How does a small helical protein hold on to a surface rich in leucine, phenylalanine and alanine, bordered by polar side chains and loops? It has to cover the nonpolar surface without crowding it, and offer partners to the polar groups it buries. The target is a virion structural protein from Caudoviricetes, the tailed phages, or possibly one domain of that protein.

Target sequence: MPIIRINQANNSIVGRVREKTDESCIEVSDDLFGRILSDPAAFRYYPETGQIDLVEGYDTAPPEFDPVALAQFVAEINQNIYVPELDVEVSISGDLGNHLLFALALAQYAPQTIVCNTKGRISTLVVDKAAASHIAKAFSDTSSSLLLSLGVSDEPVD

Starting binder, 63 residues with three helices: MLSNYSPEEKERIIKLIFLIYILLGSDQTKYTFSILLGNDFEISDEEFDEVARRMMRRFRRRR

Predicted complex (target, then binder):
Amino acid sequence: MPIIRINQANNSIVGRVREKTDESCIEVSDDLFGRILSDPAAFRYYPETGQIDLVEGYDTAPPEFDPVALAQFVAEINQNIYVPELDVEVSISGDLGNHLLFALALAQYAPQTIVCNTKGRISTLVVDKAAASHIAKAFSDTSSSLLLSLGVSDEPVD
Amino acid sequence: MLSNYSPEEKERIIKLIFLIYILLGSDQTKYTFSILLGNDFEISDEEFDEVARRMMRRFRRRR
């Protein structure tokens, strides 16, 4: 479960943490985690219930979170994504995502290889700094395009 | 690791790491992820949370 750190003095949201180290660290569901990250100021910890929930009296006009749009985005980003500079398709689905994460982290020490797709066939790709940059750009561009096509918030680039 | 990338490339890589993070479901993977962020990527929690927040606010509804 994701973990949120609170400020125990005022019960406000501090941010995400990696480990539960003390009582300021609250485990939350994935849905609540996404909502908190989208608008941390809308949430607080309630010691009387032991839960993080909306600030009472918060303006009912705060931006509403769209869990359906997030689920659709996740389903689409979970597909093979074309990386033009490398002429391959890369997936971050399941074990492929974990493998790419390790390759990105370890490439500075030794060449890393990932499985990818070329024209519908299984292929391999050596991940160096340039490849990492090209892959990251492809996912960033795809993410932006998907958000526009889903018709949710069109946050300005800046 | 990320010090050798431009700020723009660094941000895109952090976004990619975030996308991998939200698709990972196991506690063991999340533990490994935490170690990689701090030790190998040298990404602070604040840097990661800033990118995560920007991406998640895109799912706020507009009327």

Every structure here is modelled, and every effect on binding is a computed judgment of the interface, with nothing measured. Mutations are always in the binder, and each mutant is built on the running best and compared with it.

## Mutant 1

Binder Arg12 in helix 1 lies against target Ala136 and Lys137, while Phe41 in helix 2 covers target Leu101, Leu104 and Ala105. What does Arg12Asn/Leu24Gly/Ser34Lys/Phe41Leu do?

Prediction: It destabilizes the complex. The binder shifts, and Asn12 gains a hydrogen bond to target Ser140, but Leu41 reaches only Ala105. Lost nonpolar coverage may outweigh the new bond.

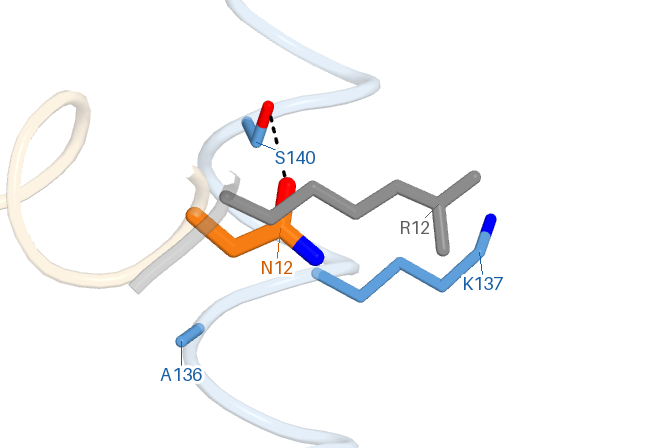
Arg12Asn beside target Ala136, Lys137 and Ser140, with the old side chain gray, the new one orange and target residues blue. Each close-up shows one of several predicted models, with close polar atoms joined by dashes; the text goes by what most predictions agree on, which may be fewer bonds.

## Mutant 2

In helix 1, binder Leu16 touches target Leu100, Ala136 and Phe139, and Ile20 touches target Ile92, Gly97, Leu100 and Leu101. How does Leu16Ile/Ile20Val/Arg58Thr/Arg60Leu fare?

Prediction: Strong destabilization is expected, and no reliable binding arrangement emerges. Branching near the backbone at 16 and a shorter side chain at 20 may spoil the fit.

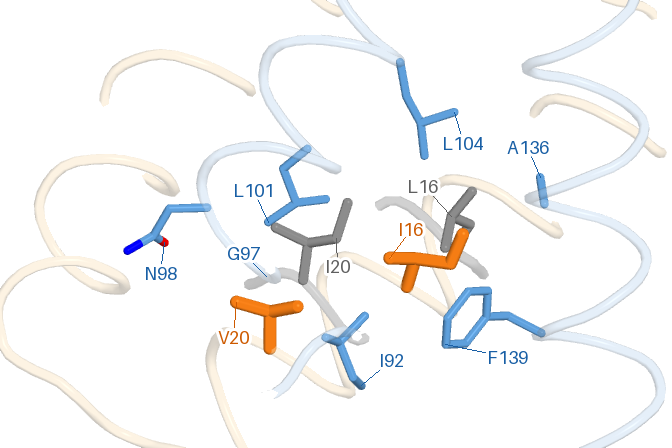
Leu16Ile and Ile20Val near target Ile92, Leu101 and Phe139.

## Mutant 3

The binder's N-terminal Met1 rests on target Leu104 and Gln108. Ile22 in helix 1 grazes target Val74, and Tyr31 in helix 2 has no lasting contact. What follows from Met1Gly/Ile22Leu/Tyr31Ile?

Prediction: The complex is stabilized, and this becomes the running best. The Gly1 backbone hydrogen-bonds to target Gln108, and Leu22 meets target Phe73 and Val74. Either could contribute, while Ile31 stays off the interface.

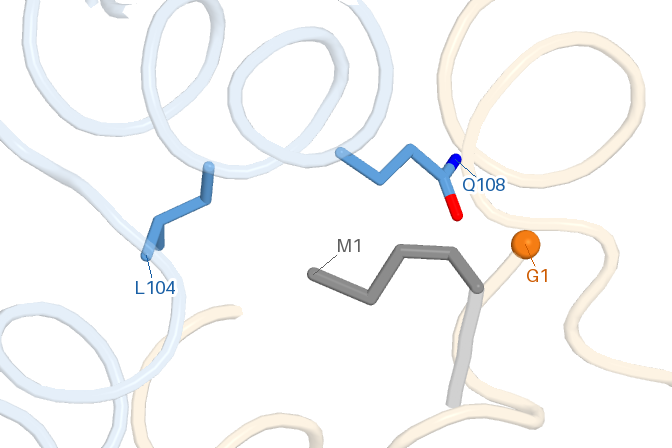
Met1Gly beside target Leu104 and Gln108.

## Mutant 4

Binder Leu23 extends the nonpolar stripe of Leu16 and Ile20 to target Val74, Ile77, Asn78 and Ile92. What happens with Leu16Val/Ile20Met/Leu23Phe?

Prediction: The complex is greatly destabilized, and the binder's placement is uncertain. All three side chains remain hydrophobic, suggesting that shape matters too.

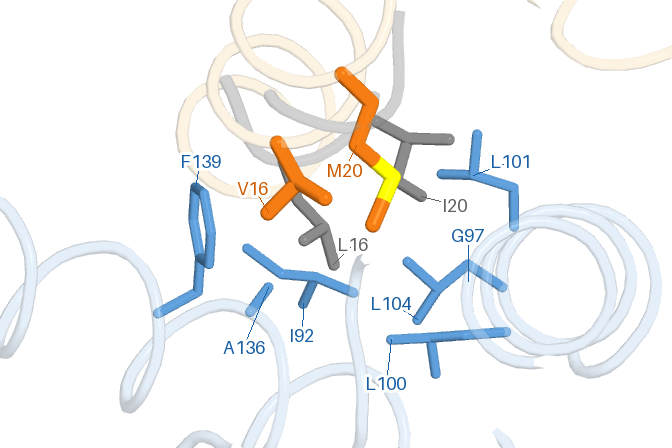
Leu16Val and Ile20Met near target Leu100, Leu101 and Phe139.

## Mutant 5

Binder Arg12 touches target Ala136, Lys137 and Ser140, and Arg58 in helix 3 touches target Leu147. Asp27 and Glu50 have no regular partners. What about Arg12Val/Asp27Pro/Glu50Arg/Arg58Phe?

Prediction: A large loss of stability is computed. With no dependable model of the complex, contacts cannot explain it.

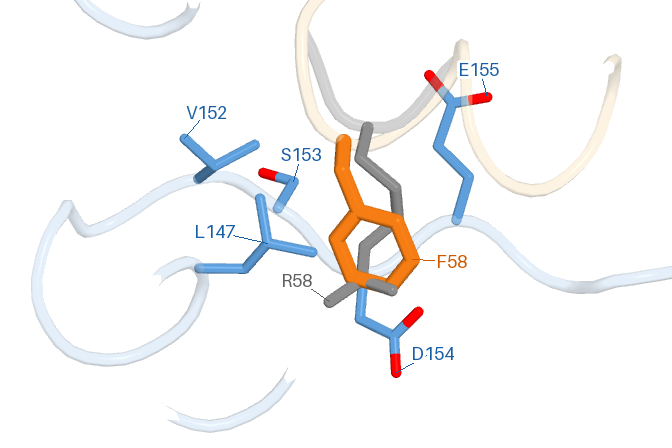
Arg58Phe near target Leu147, Val152 and Glu155.

## Mutant 6

Binder Leu22 lies on target Phe73 and Val74, while Leu16, Leu23 and Phe41 cover neighbouring nonpolar surface. How does Leu16Ser/Leu22Met/Leu23Phe/Phe41Asn compare?

Prediction: It severely destabilizes the complex, leaving the binding mode unresolved. Serine and asparagine would probably be poor partners for the target's leucines.

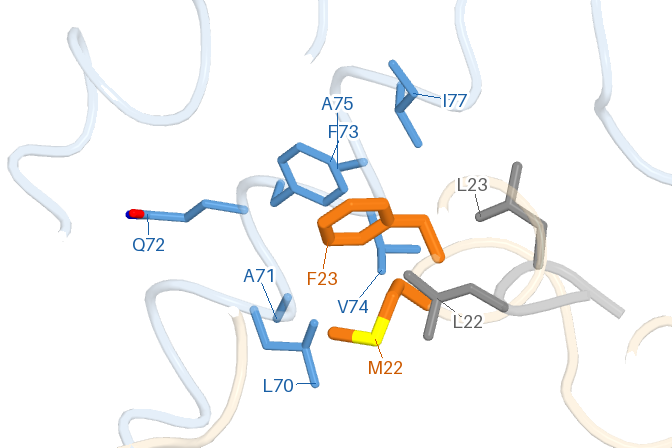
Leu23Phe and Leu22Met near target Phe73, Val74 and Ile77.

## Mutant 7

Tyr5 in the binder's N-terminal loop leans on target Lys129. Ile17 in helix 1 and Phe41 both touch target Leu101. What is the effect of Tyr5Arg/Ile17Val/Phe41Asn?

Prediction: Stability falls sharply, with no trustworthy placement. Two side chains around Leu101 shrink, and Arg5 may repel Lys129.

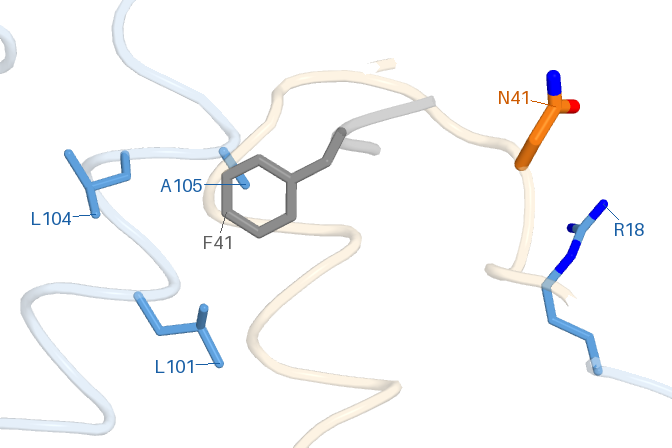
Phe41Asn near target Leu101, Leu104 and Ala105.

## Mutant 8

Binder Ile20 sits over target Gly97, Arg12 lies by target Lys137, and Arg57 in helix 3 touches target Glu155. What does Arg12Glu/Ile20Phe/Arg57Glu bring?

Prediction: The complex is heavily destabilized, and its geometry is in doubt. A ring may not fit the space over Gly97, though the two charge reversals could also matter.

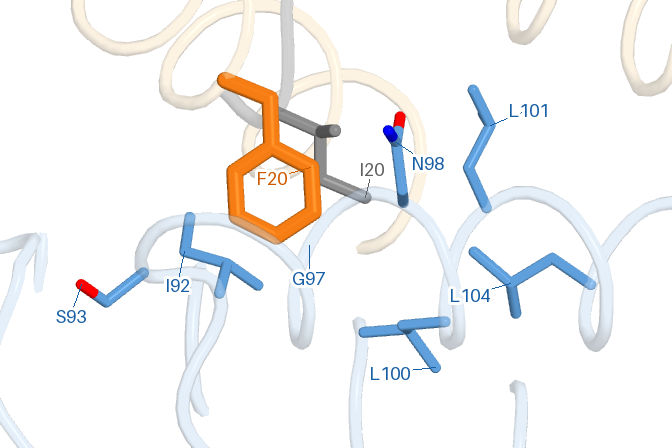
Ile20Phe near target Ile92, Gly97 and Leu101.

## Mutant 9

Binder Lys15 in helix 1 hydrogen-bonds to target Ser140, and loop residue Leu24 has no stable contact. Arg58 touches target Leu147, and Arg60 in the tail forms a salt bridge with target Asp39. How does Lys15Glu/Leu24Asn/Arg58Pro/Arg60Tyr fare?

Prediction: These mutations stabilize the complex and are carried forward as the running best. The binder shifts, with Glu15 keeping the Ser140 bond and Asn24 hydrogen-bonding to the backbone of target Ile92 and Gly94. Pro58 meets target Leu147 and Val152, and Tyr60 meets target Phe65. Together these plausibly outweigh the lost salt bridges at binder Arg60 and Asp49.

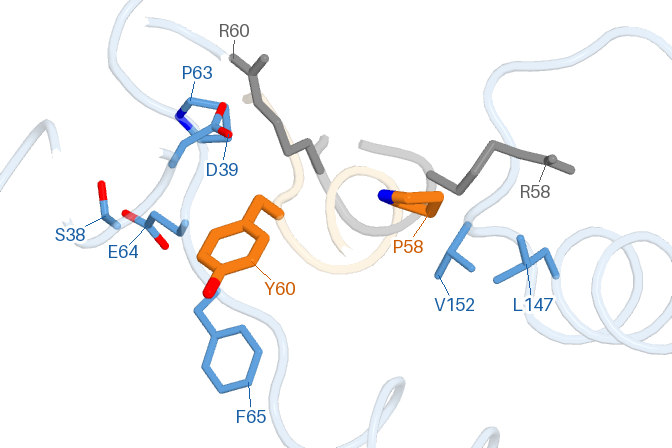
Arg60Tyr and Arg58Pro near target Asp39, Phe65, Leu147 and Val152.

## Mutant 10

Binder Phe59, ending helix 3, nestles among target Phe65, Ala69, Leu70, Phe73 and Leu147, with Tyr60 also on Phe65. What follows from Leu23Ile/Asp49Trp/Phe59Asn/Tyr60Arg?

Prediction: The complex is destabilized. In a shifted arrangement, Asn59 and Arg60 only brush the target, and Ile23 loses target Val74, Ile77 and Asn78. Trp49 reaches target Pro40, apparently too little to repay the vacated aromatic cluster.

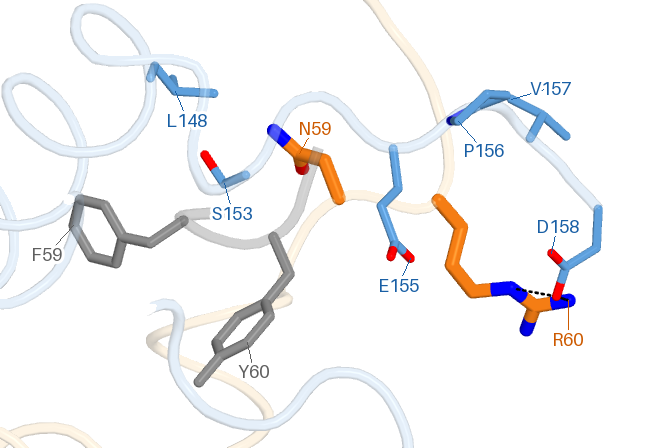
Phe59Asn and Tyr60Arg near target Leu148 and Glu155.

## Mutant 11

In helix 2, binder Leu36 covers target Leu101, Phe102 and Ala105, and Asp40 hydrogen-bonds to target Gln108 and Tyr109. What does Leu36His/Asp40Pro/Arg57Ile/Tyr60Asp do?

Prediction: It lowers the stability of the complex. His36 disengages, Pro40 keeps the Gln108 bond but loses Tyr109, and Asp60 trades target Phe65 for Pro63. The cost is probably shared.

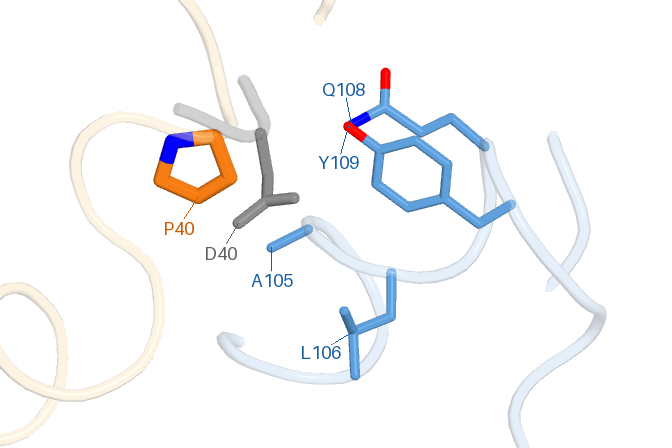
Asp40Pro beside target Ala105, Gln108 and Tyr109.

## Mutant 12

Binder Leu16 faces target Leu100, Ala136 and Phe139, and Phe41 faces target Leu101, Leu104 and Ala105. What happens with Leu16Tyr/Phe41Tyr/Arg57Ala/Tyr60His?

Prediction: The complex is strongly destabilized. Tyr16 finds new partners, including the backbone of target Gly97, but the binder moves and its Ile20 loses Leu100 and Leu101. Tyr41 also leaves both of its leucines. The added bulk seems to displace existing packing.

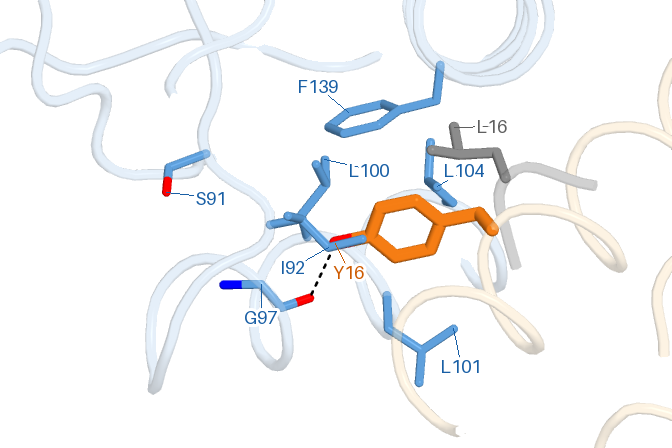
Leu16Tyr among target Gly97, Leu100, Leu101 and Phe139.

## Mutant 13

Binder Ile13 in helix 1 skims target Ala132 and Ala136, Thr32 in helix 2 touches target Phe102, and Leu2 has no lasting contact. How does Leu2Pro/Ile13Phe/Thr32Ile compare?

Prediction: Destabilization is expected. Phe13 spreads over target Leu104, Ala132, Ser133 and Ala136, and Ile32 keeps Phe102, so the contacts offer no clear explanation.

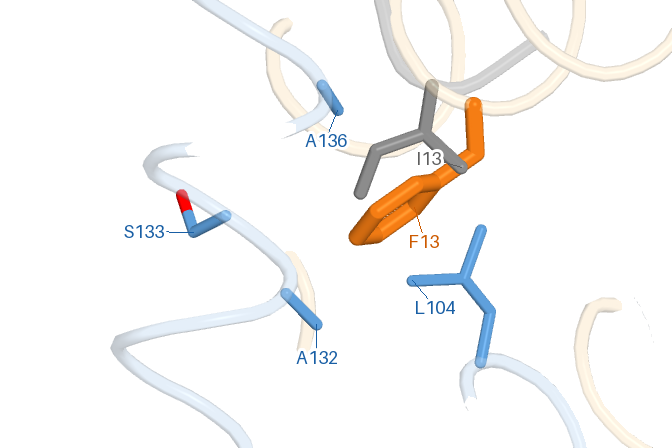
Ile13Phe near target Leu104, Ala132, Ser133 and Ala136.

## Mutant 14

Binder Glu9 in helix 1 hydrogen-bonds to target Ser133, while Ile20 sits among target Ile92, Gly97, Leu100 and Leu101. What about Glu9Lys/Ile13Leu/Ile20Glu/Arg63Met?

Prediction: A large drop in stability results. Lys9 keeps the bond, but the binder shifts and Glu20 retains only Ile92 and Leu101. A carboxylate is probably costly in such nonpolar surroundings.

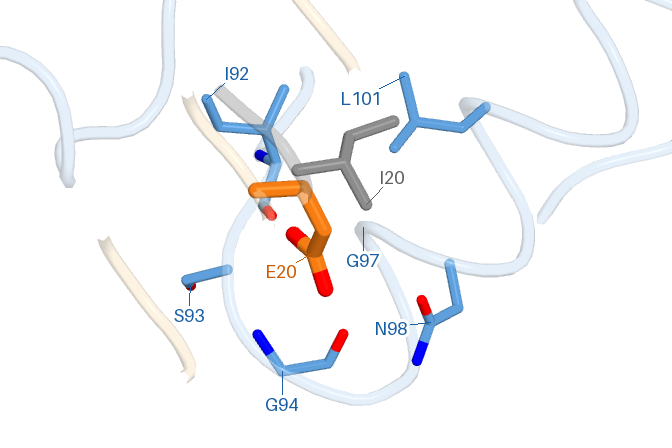
Ile20Glu near target Ile92, Gly97 and Leu101.

## Mutant 15

Binder Leu23 spans target Val74, Ile77, Asn78 and Ile92, whereas Leu37 in helix 2 has no regular partner. What is the effect of Ile13Phe/Leu23Val/Leu37Ala?

Prediction: It destabilizes the complex. Phe13 again reaches target Leu104, but Val23 loses Val74 and Ile77. Leucine's particular reach and shape may suit this spot.

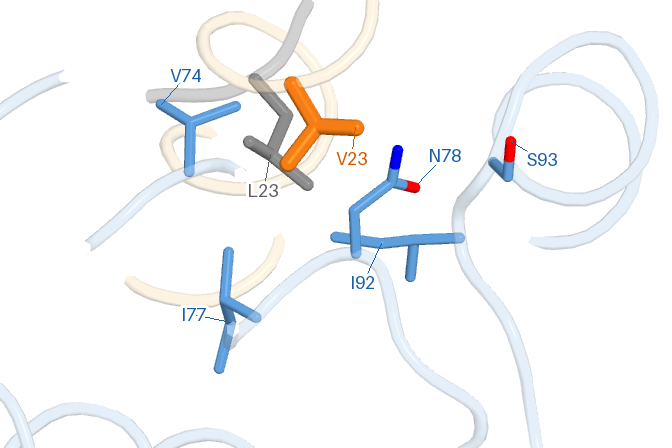
Leu23Val near target Val74, Ile77, Asn78 and Ile92.

## Mutant 16

Binder Gly1 bonds to target Gln108, Glu9 bonds to target Ser133, and Pro58 rests on target Leu147 and Val152. What does Gly1Thr/Glu9Leu/Pro58Ile bring?

Prediction: The complex is greatly destabilized. Ile58 keeps both partners, but the hydrogen bonds at 1 and 9 vanish and the binder moves. Those polar contacts may help to position it.

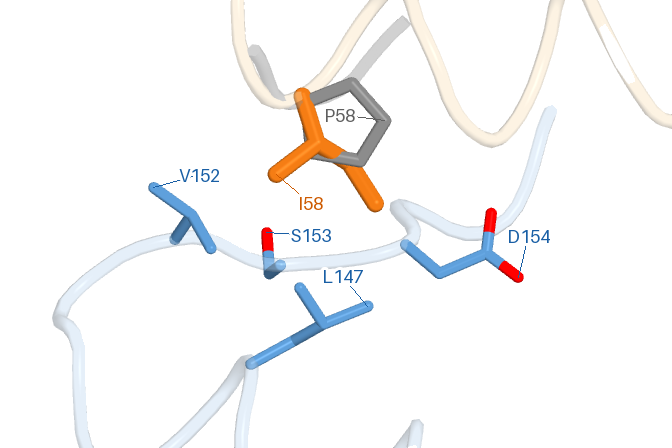
Pro58Ile beside target Leu147 and Val152.

## Mutant 17

Binder Glu15 bonds to target Ser140, and Arg62 in the tail lies along target Tyr58 and Pro63. How does Glu15Leu/Leu23Ile/Pro58Met/Arg62Pro fare?

Prediction: Stability drops steeply. The binder shifts, Leu15 cannot make the side-chain bond, Ile23 loses target Ile77 and Asn78, and Pro62 hardly reaches the target. Met58 keeps its partners, so the other losses are likelier causes.

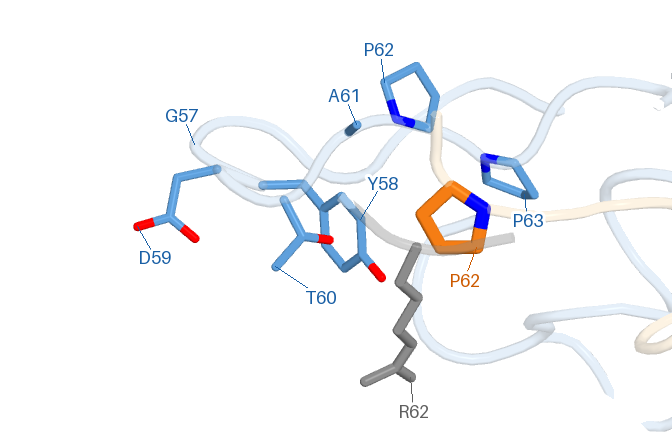
Arg62Pro near target Tyr58, Pro62 and Pro63.

## Mutant 18

Binder Leu19 in helix 1 contacts target Phe73, Ile77 and Phe139. Arg12 lies on target Ala136 and Lys137, and Glu46 in helix 3 has no lasting contact. What follows from Arg12Phe/Leu19Ala/Glu46Phe?

Prediction: The complex is strongly destabilized. Phe12 keeps its neighbours and adds target Ser140, but Ala19 reaches only Phe139, probably leaving a gap in the nonpolar interface.

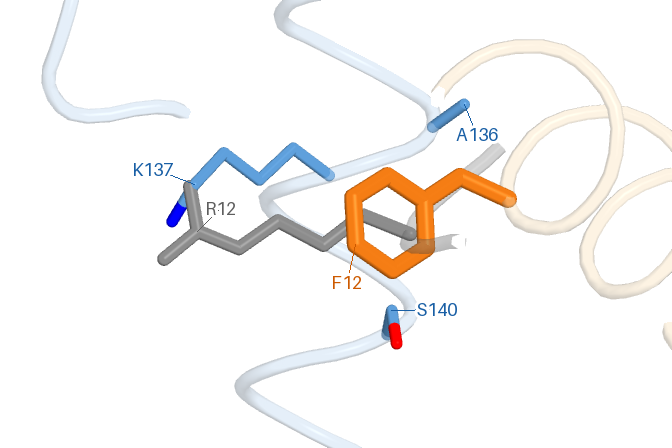
Arg12Phe beside target Ala136, Lys137 and Ser140.

## What this target wants

The best design overall is mutant 9, which combines Met1Gly/Ile22Leu/Tyr31Ile with Lys15Glu/Leu24Asn/Arg58Pro/Arg60Tyr. It is predicted, with a confidently modelled interface, to form a far more stable complex than the starting binder.

Its sequence: GLSNYSPEEKERIIELIFLIYLLNGSDQTKITFSILLGNDFEISDEEFDEVARRMMRPFYRRR

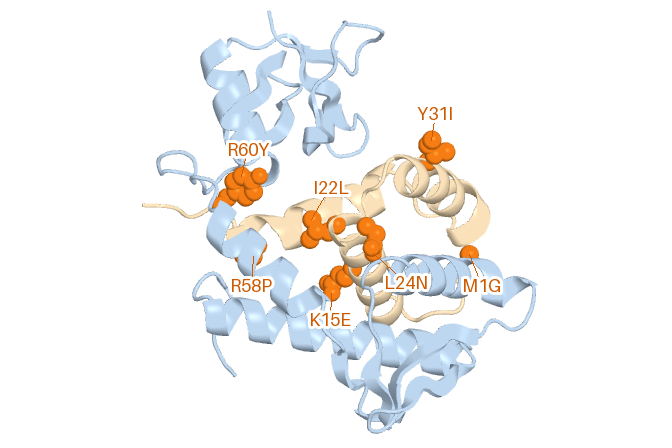
The whole final complex, with the target pale blue, the binder pale orange and side chains that differ from the start as orange spheres.

No mutation was tested alone, so preferences at single positions are inferences. The predictions favor a closely fitted aliphatic stripe on helix 1, with binder Leu16, Leu19, Ile20 and Leu23 covering target Phe73, Ile77, Ile92, Leu100 and Phe139. They also favor hydrophobic Leu36 and Phe41 over target Leu101 and Ala105, and aromatic Phe59 and Tyr60 against target Phe65, with Pro58 alongside.

At the margins, the favored design offers hydrogen bonds from binder Gly1, Glu9, Glu15, Asn24 and Asp40. The predictions argue against shrinking, enlarging or rebranching the central side chains, placing polar groups among the target's leucines, or trading these hydrogen bonds for extra hydrophobic bulk.